Student: A lone cysteine sits in a short loop between helices of our target, an HPt domain-containing protein from Methylobacteriaceae. What does an antibody Fv need to bind around it?

The target sequence is: MKQSERALLQERVRTLVLTHALEATLSRLMTLSGCDAGEELTRLEHRITAAGRMLGTMPGEMALTTMVAVEDAIGTIRSAFDRAYDRLDAEAVSTAAPIAA

The starting Fv is: VH: EVQLVQSGAEVKKPGASVKVSCKASGYTLTDAVTHWVRQAPGQGLEWIGGINPRYAYIKYRQKFQGRVTMTADTSTSTVYMELSSLRSEDTAVYYCARGTPYDRYGAELVQDWVWGQGTLVTVSS VL: DVQVTQSPSSLSASVGDRVTITCRSSQSLSDILGYNGLSWYLHKPGKAPQLLIYEASTRASGVPDRFSGSGSGTDFTLTISSLQPEDFATYYCMQKLEHPYTFGQGTKVEIK

Structure prediction before any mutation:
Amino acid sequence: MKQSERALLQERVRTLVLTHALEATLSRLMTLSGCDAGEELTRLEHRITAAGRMLGTMPGEMALTTMVAVEDAIGTIRSAFDRAYDRLDAEAVSTAAPIAA
Amino acid sequence: EVQLVQSGAEVKKPGASVKVSCKASGYTLTDAVTHWVRQAPGQGLEWIGGINPRYAYIKYRQKFQGRVTMTADTSTSTVYMELSSLRSEDTAVYYCARGTPYDRYGAELVQDWVWGQGTLVTVSS
Amino acid sequence: DVQVTQSPSSLSASVGDRVTITCRSSQSLSDILGYNGLSWYLHKPGKAPQLLIYEASTRASGVPDRFSGSGSGTDFTLTISSLQPEDFATYYCMQKLEHPYTFGQGTKVEIK
């Protein structure tokens, strides 16, 4: 029980650290991309989720369990993208340049 | 259907400015970058820059920095590119293009870039 | 700036021929997830450029399956498996991995 609780805690901490690193990396990608920031994030999110779903199509006795776990992991990844998009939208409100004819 | 319609041909003298418009329909202007590309006679395609009206980000190719200005009017779904201090080598067809739009749920909904019909700008003495 | 160089600059071919155009980049256009920031366009005088292939190998909607793209890293290829009369045009590769986006110099395909 203590060993299983430790393993669960380790996995939760790993997930949190990786999610934070992903969000930080996405924020840096925005800075480097300039005018393409939304396009870059959307392309990256699509490719990551497609790659993850390929794991869920593996045959075997654990195929359904694997697919459920993959979809849960994709949900966690999408939350990091959600926060990156929210950051972009918040920055647009505070730093928007005049747009005129 | 996605469509970009540009303003008509222009004839200018060296030293003048030109402002080309690009009216978007079939999508929300703030969902994609608008890029500008030109082709001089007998030459290949050259990227000028792009504007992201959602985040107010603009990038110009360095050779045009200081001479080009891109603006967007989201209320009319129109993007503008103004090129100043025109020279004869600026004679070209100028295209606007919609970059790949933001769509988290449907990759098949949108292709890569969609182009306007082009605007001929002639710079002659 | 990332330079992309096409080969050949022009070619003549007959209807039904297999045509191959290459695009070489001065630096890799691939990322660690396998994204390739390279597109192929067809351009005819008086018309807007037409997207054929994006992400090196993905055919755009409505593009005939005789058009295919391949390659990764610095070397990319557009193949027309059986040239048709409507394929007479100038073809461009474009890199969009990083600004400024750059085009190859173009390959003019002429029907013999």
């Amino acid at each position: 029980m203590k060993q299983s609780e430790r393993a669960l805690l380790q996995e939760r901490v790993r997930t949190l650290v990786l999610t934070h690193a992903l969000e930080a990396t996405l924020s840096r990608l925005m800075t480097l991309s300039g005018c393409d920031a939304g396009e870059e994030l959307t392309r990256l999110e699509h490719r990551i989720t497609a790659a993850g779903r390929m794991l869920g199509t593996m045959p075997g006795e654990m195929a359904l369990t694997t697919m459920v776990a993959v979809e849960d992991a994709i949900g966690t990844i999408r939350s990091a993208f959600d926060r990156a998009y929210d950051r972009l939208d918040a920055e647009a409100v505070s730093t928007a340049a005049p747009i005129a004819a | 259907e996605v469509q970009l319609v540009q303003s008509g041909a222009e004839v200018k003298k060296p030293g003048a400015s030109v402002k080309v418009s690009c009216k978007a329909s079939g999508y929300t202007l703030t969902d994609a970058v608008t890029h500008w590309v030109r082709q001089a006679p007998g030459q290949g395609l050259e990227w000028i820059g792009g504007i992201n009206p959602r985040y107010a980000y603009i990038k110009y190719r360095q050779k045009f920095q200081g001479r080009v200005t891109m603006t967007a009017d989201t209320s009319t779904s129109t993007v503008y590119m103004e090129l100043s201090s025109l020279r004869s080598e600026d004679t070209a067809v100028y295209y606007c293009a919609r970059g790949t739009p933001y769509d988290r749920y449907g990759a098949e909904l949108v292709q890569d870039w969609v182009w306007g019909q082009g605007t001929l700008v002639t710079v002659s003495s | 700036d990332v330079q992309v160089t096409q080969s050949p600059s022009s070619l003549s071919a007959s209807v039904g021929d297999r045509v191959t155009i290459t695009c070489r980049s001065s630096q890799s256009l691939s990322d660690i997830l396998g994204y390739n920031g390279l597109s192929w366009y067809l351009h005819k005088p008086g018309k807007a450029p037409q997207l054929l292939i994006y992400e090196a190998s993905t055919r755009a909607s409505g593009v005939p399956d005789r058009f295919s793209g391949s390659g990764s890293g610095t070397d990319f290829t557009l193949t027309i498996s059986s040239l048709q009369p409507e394929d007479f045009a100038t073809y461009y590769c474009m890199q969009k991995l990083e600004h400024p986006y750059t085009f190859g110099q173009g390959t003019k395909v002429e029907i013999k």

Tutor: Every structure here is modelled and every statement about binding is a prediction from those models, so nothing is measured. HC and LC mark the antibody's heavy and light chains, each numbered sequentially. Each round is compared with the parent sequence, the best design up to that point.

Student: What happens with HC Lys59 to Ile, in CDR-H2?

Tutor: It is predicted to bind more weakly, so lysine stays. Lysine lies against target Cys35, while the isoleucine variant has no reliable modelled placement. A short, branched side chain may be a poor substitute for a long, flexible one here.

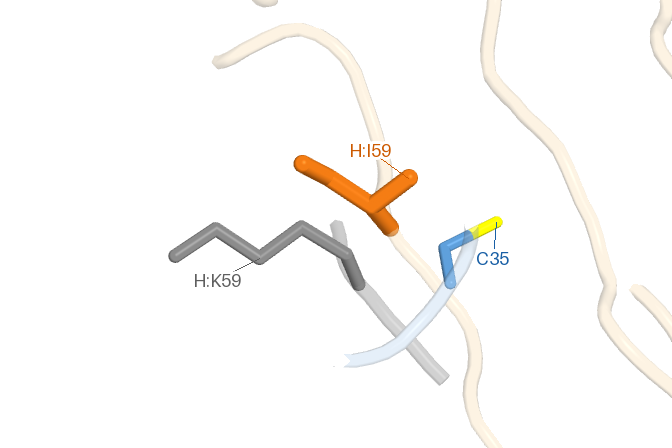
HC Lys59 to Ile beside target Cys35, with the old side chain gray, the new one orange and the target blue. Each close-up shows one of several predicted models, with close polar atoms joined by dashes; the description keeps to bonds found in a majority of the models.

Student: And HC Arg104 to Lys, in CDR-H3?

Tutor: Predicted affinity decreases, and the change is dropped. Arginine forms salt bridges with target Glu45 and Asp82 and rests against Tyr85, despite the nearby positive charge of target Arg78. The lysine variant cannot be placed with confidence. Arginine's broad guanidinium group probably spans the two acids in a way that a single amine cannot.

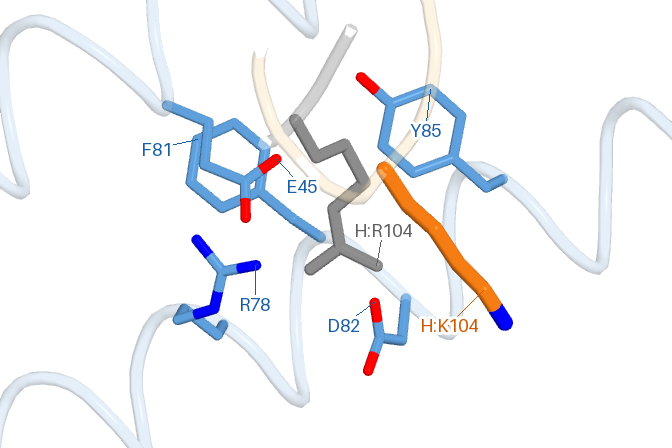
HC Arg104 to Lys among target Glu45, Arg78, Asp82 and Tyr85.

Student: What about HC Val33 to Pro, in CDR-H1?

Tutor: Predicted binding is about the same, so valine remains. Both small nonpolar residues touch target Cys35. Elsewhere, HC His35 gains a hydrogen bond to target Asp36 and HC Leu109 meets target Thr42, while HC Lys59 leaves the cysteine.

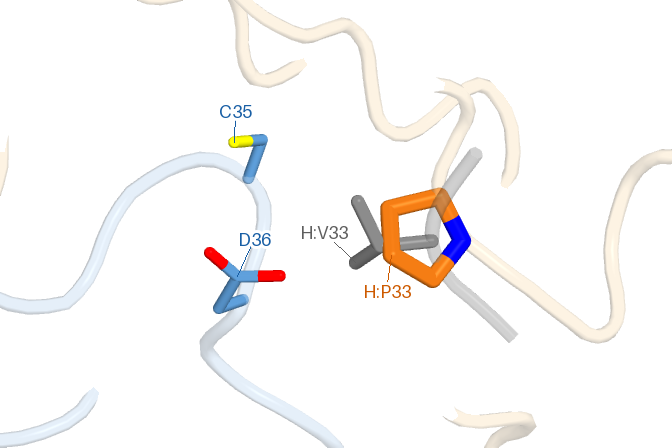
HC Val33 to Pro near target Cys35 and Asp36.

Student: How does LC Lys96 to Asn fare, in CDR-L3?

Tutor: It is predicted to be harmful and is not kept. Lysine makes a salt bridge with target Glu39. The variant's binding geometry is uncertain, but a shorter, neutral asparagine would be unable to supply that charge pair.

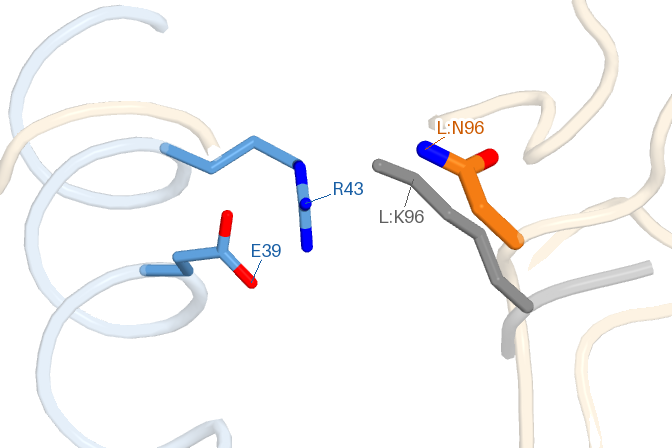
LC Lys96 to Asn with target Glu39 and Arg43.

Student: What does LC Glu55 to Asp do, in CDR-L2?

Tutor: Predicted binding is weaker, so glutamate stays. It only grazes target Arg43 and Arg47, and the aspartate variant gives no dependable structure to compare. Holding the charge farther from those arginines could matter, though such faint contacts do not settle the cause.

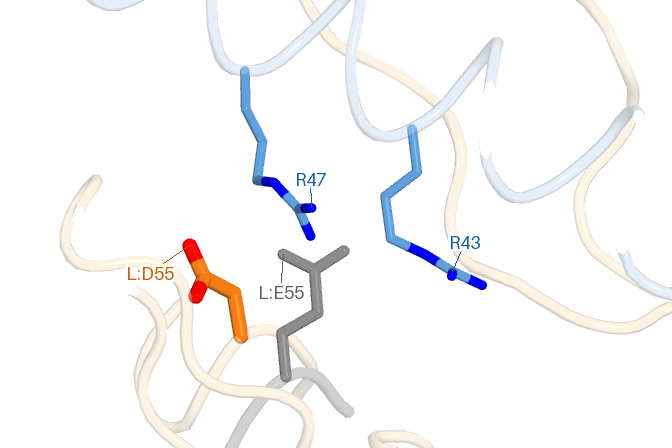
LC Glu55 to Asp with target Arg43 and Arg47.

Student: And HC Tyr57 to Arg, in CDR-H2?

Tutor: It is predicted to bind far more tightly and becomes the parent sequence. Tyrosine lies against target Gly34, Cys35 and Ala37. Arginine keeps the Ala37 contact, donates hydrogen bonds to the backbone of target Met30, Ser33 and Gly34, and forms a salt bridge with target Glu91.

Where a helix ends in a loop, backbone carbonyls are often left without partners. Arginine probably suits this spot because it can serve those oxygens and a nearby acid together. Around it, HC Val33, Tyr55 and Ala56 gain contacts with target Asp36, Gly38 and Ala92 respectively, although HC Tyr55 loses its hydrogen bond to target Asp89.

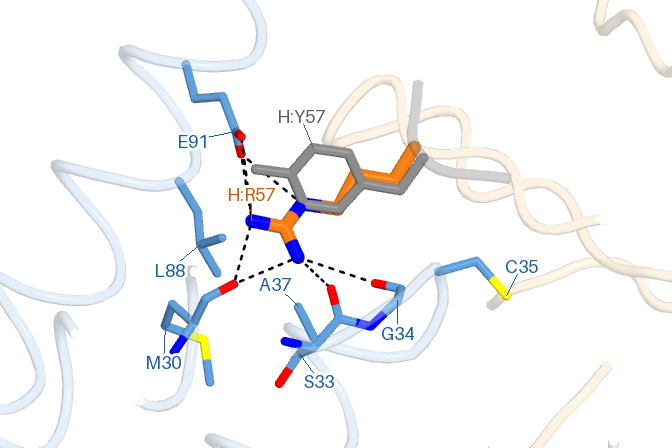
HC Tyr57 to Arg among target Met30, Ser33, Gly34, Cys35, Ala37 and Glu91.

Student: From that parent sequence, what about HC Arg57 to Lys?

Tutor: It is predicted to bind worse, so arginine stays. Lysine bonds to the backbone of target Ser33 and lies along Gly34, Cys35 and Ala37, but lacks the bonds to target Met30 and Gly34 and the bridge to Glu91. Positive charge alone seems insufficient.

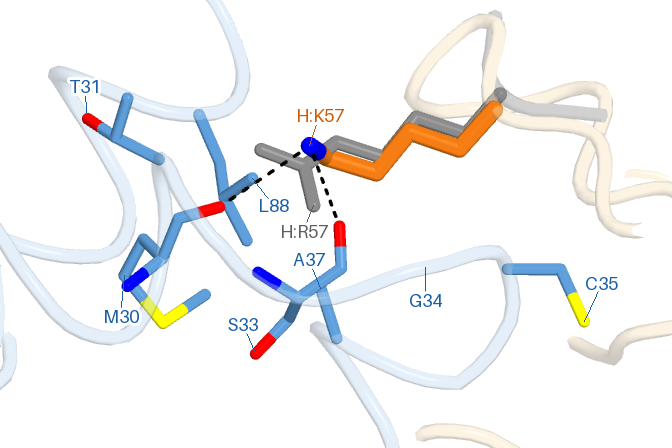
HC Arg57 to Lys beside target Met30, Ser33, Gly34, Cys35 and Ala37.

Student: How about HC Asp103 to Leu, in CDR-H3?

Tutor: Predicted affinity decreases, and aspartate is retained. Aspartate hardly reaches target Thr42, whereas leucine rests on it and bonds to it through its own backbone. HC Arg104 also gains a salt bridge with target Asp86. However, HC Val33 loses target Asp36, and HC Ala56 loses target Ala92 and Ala96. The local gains may come at the cost of fit elsewhere.

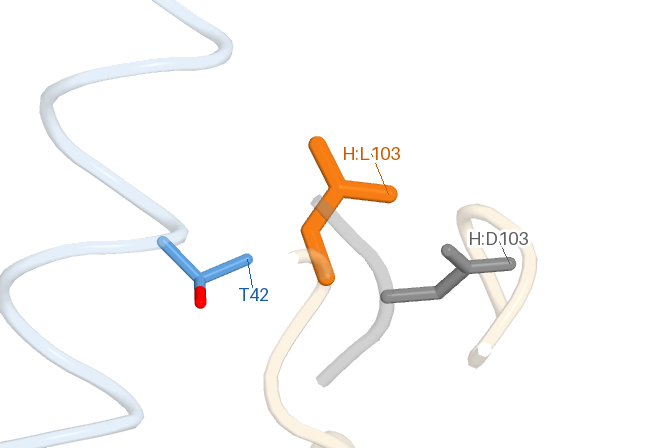
HC Asp103 to Leu next to target Thr42.

Student: What comes of LC Gly34 to Ala, in CDR-L1?

Tutor: It is predicted to be harmless, with no gain to carry forward. Either residue only brushes target Arg47, so the added methyl group appears to be tolerated without finding a use.

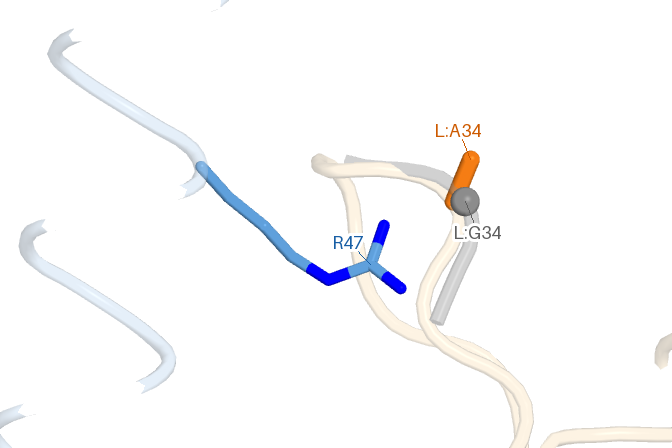
LC Gly34 to Ala near target Arg47.

Student: And HC Arg57 to Ser?

Tutor: Predicted binding is far weaker, and the change is set aside. No trustworthy arrangement of the complex emerges. Serine can form hydrogen bonds, but it is presumably too short to reach the backbone of target Met30, Ser33 and Gly34, and it has no charge for target Glu91.

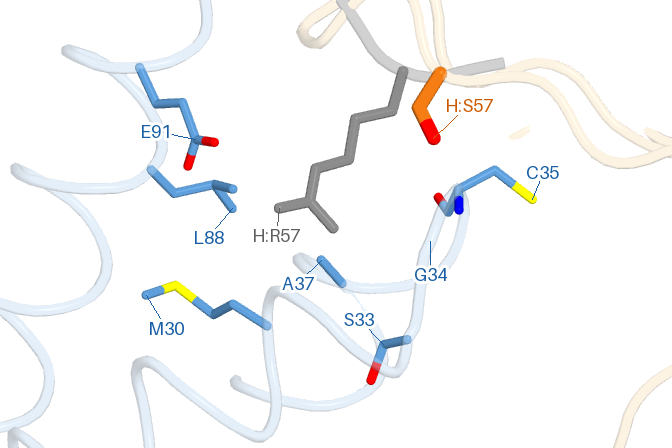
HC Arg57 to Ser with target Met30, Ser33, Gly34 and Glu91.

Student: What does LC Lys96 to Asn do in the current parent sequence?

Tutor: Again it is predicted to bind more weakly, so lysine stays. This time the contacts can be compared: asparagine holds no steady contact with the target, the bridge to target Glu39 is gone, and HC Tyr102 leaves target Thr42. That bridge seems to outweigh any repulsion between lysine and nearby target Arg43.

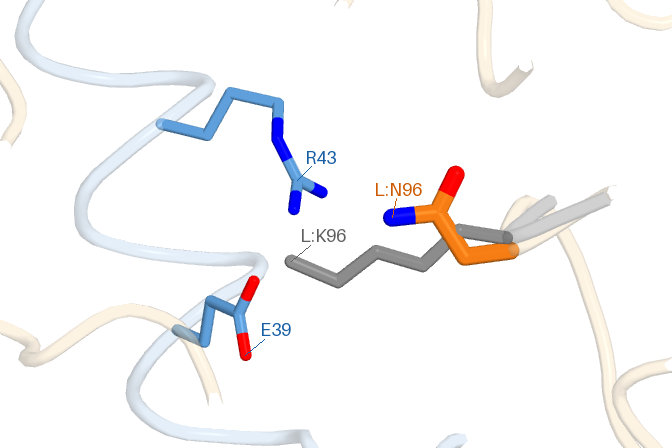
LC Lys96 to Asn beside target Glu39 and Arg43.

Student: What about HC Glu108 to Asp, in CDR-H3?

Tutor: Predicted affinity is essentially unchanged, and glutamate remains. It just skims target His46, while aspartate makes no lasting contact. HC Tyr102 loses target Thr42 here too, which suggests that this loss is not what hurts in the previous round.

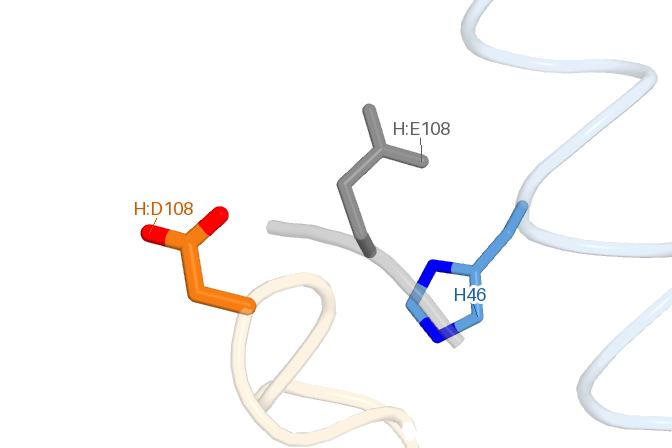
HC Glu108 to Asp near target His46.

Student: And next door, HC Ala107 to Pro?

Tutor: It is predicted to bind about as well, leaving the parent sequence as it is. Neither residue steadily touches the target in this background. HC Arg57 trades its bond to target Ser33 for packing against target Gly34, and HC Ala56 loses target Ala96, with little apparent net effect.

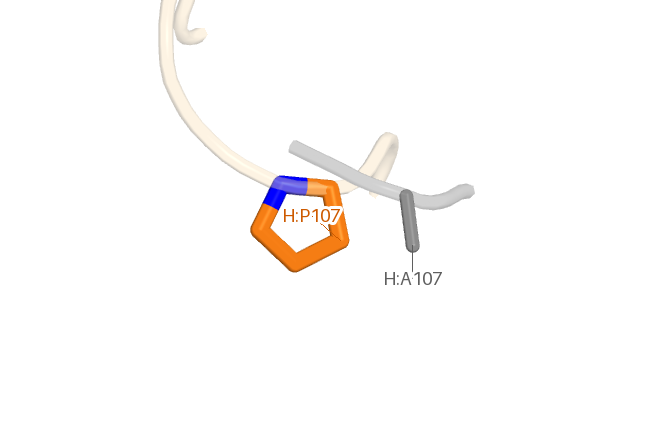
HC Ala107 to Pro, with no target residue close enough to be drawn.

Student: How does HC Tyr105 to Phe fare, in the same loop?

Tutor: The change is predicted to be harmless but is not adopted. Tyrosine leans on target Arg78, and phenylalanine does not hold that contact. Neither the hydroxyl nor the contact seems to contribute much.

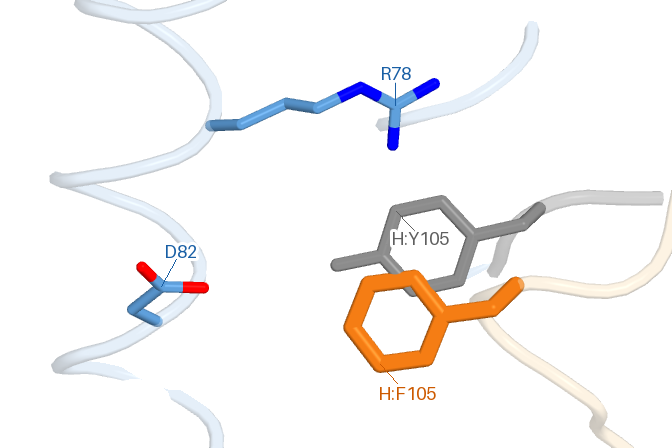
HC Tyr105 to Phe with target Arg78 and Asp82.

Student: What happens with HC Arg57 to Gln?

Tutor: Predicted affinity decreases sharply, so arginine is kept. The variant's position on the target is unresolved. Glutamine has hydrogen-bond donors, but is neutral and shorter than arginine. Taken with tyrosine, lysine and serine, it suggests that this site favors reach, positive charge and several donors in one side chain.

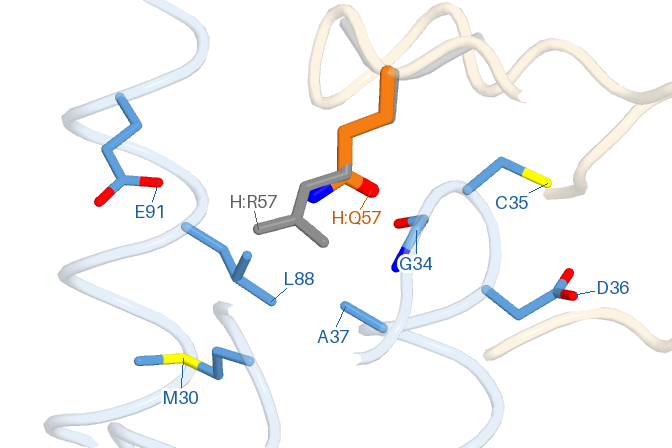
HC Arg57 to Gln among target Met30, Gly34, Cys35, Ala37 and Glu91.

Student: And HC Tyr55 to Val, in CDR-H2?

Tutor: It is predicted to bind far worse, and tyrosine stays. Tyrosine touches target Gly38 on one helix and Leu88 and Asp89 on another. Valine reaches only target Leu88 and Ala92. HC Val33 also loses target Asp36, and HC Ala56 loses target Ala92 and Ala96. The large ring probably fills the space between the helices and helps seat its neighbors.

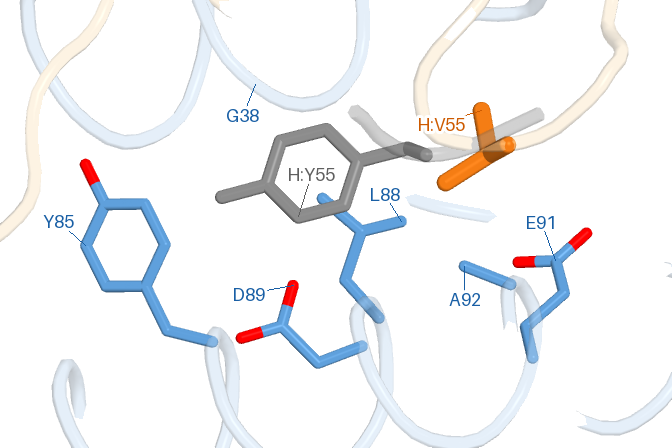
HC Tyr55 to Val among target Gly38, Leu88, Asp89 and Ala92.

Student: What about LC Gly37 to Arg, in CDR-L1?

Tutor: Predicted binding is stronger, and the change joins the parent sequence. Glycine has no stable contact, whereas arginine forms a salt bridge with target Glu40 and lies against target Arg43, despite their like charges. LC Asp31 gains a bridge to that same Arg43, LC Leu33 meets target Leu44, and LC Lys96 is no longer close to Arg43. In exchange, LC Tyr35 loses target Arg43 and HC Arg57 loses its bond to target Ser33, while gaining packing on Gly34. The likely benefit is a network of alternating charges that offsets the repulsion.

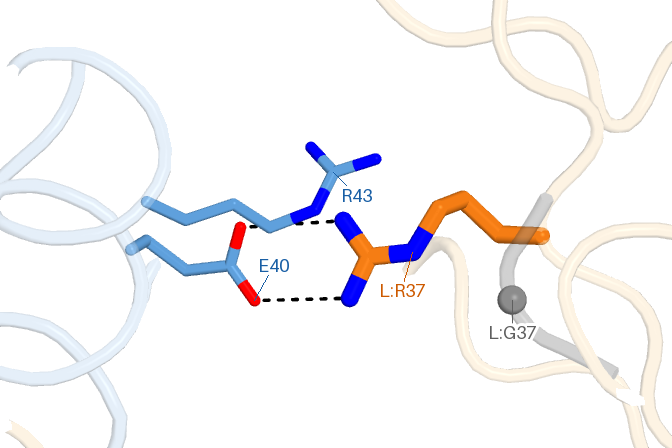
LC Gly37 to Arg beside target Glu40 and Arg43.

Student: Which design ranks highest overall?

Tutor: The one carrying HC Tyr57 to Arg and LC Gly37 to Arg. It is predicted to bind far more tightly than the start, and its interface is modelled with moderate confidence.

Its sequence is: VH: EVQLVQSGAEVKKPGASVKVSCKASGYTLTDAVTHWVRQAPGQGLEWIGGINPRYARIKYRQKFQGRVTMTADTSTSTVYMELSSLRSEDTAVYYCARGTPYDRYGAELVQDWVWGQGTLVTVSS VL: DVQVTQSPSSLSASVGDRVTITCRSSQSLSDILGYNRLSWYLHKPGKAPQLLIYEASTRASGVPDRFSGSGSGTDFTLTISSLQPEDFATYYCMQKLEHPYTFGQGTKVEIK

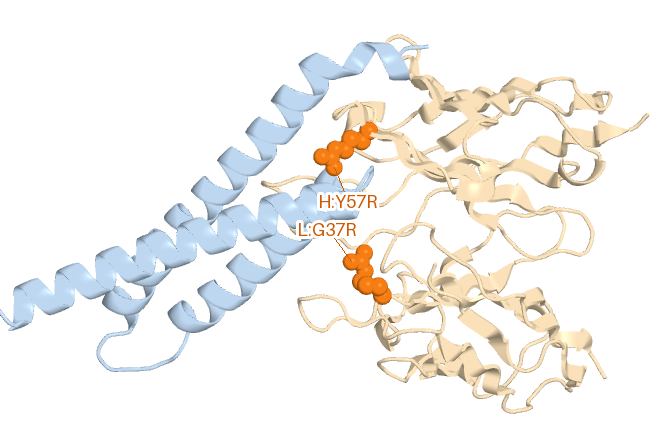
The whole final complex, with the target pale blue, the binder pale orange and the side chains that differ from the start as orange spheres.

Student: So what does this target want from a binder?

Tutor: Around the cysteine loop, the predictions most strongly favor arginine at HC 57, joining the target's backbone to its Glu91, and a large ring such as tyrosine at HC 55, spanning two helices. They also favor long, positive side chains facing the target's acids: HC Arg104 for Glu45 and Asp82, LC Lys96 for Glu39, and LC Arg37 for Glu40. Target Arg43 and Arg47 call for acidic partners, notably LC Glu55, which bridges both in the final model.

HC 33, 105, 107 and 108 and LC 34 tolerate the substitutions tried. The predictions disfavor branched, nonpolar replacements for HC Lys59 and HC Asp103, and above all shortening or neutralizing the side chains that carry the interface. Even swaps that preserve charge, arginine to lysine at HC 57 or 104 and glutamate to aspartate at LC 55, lower predicted affinity.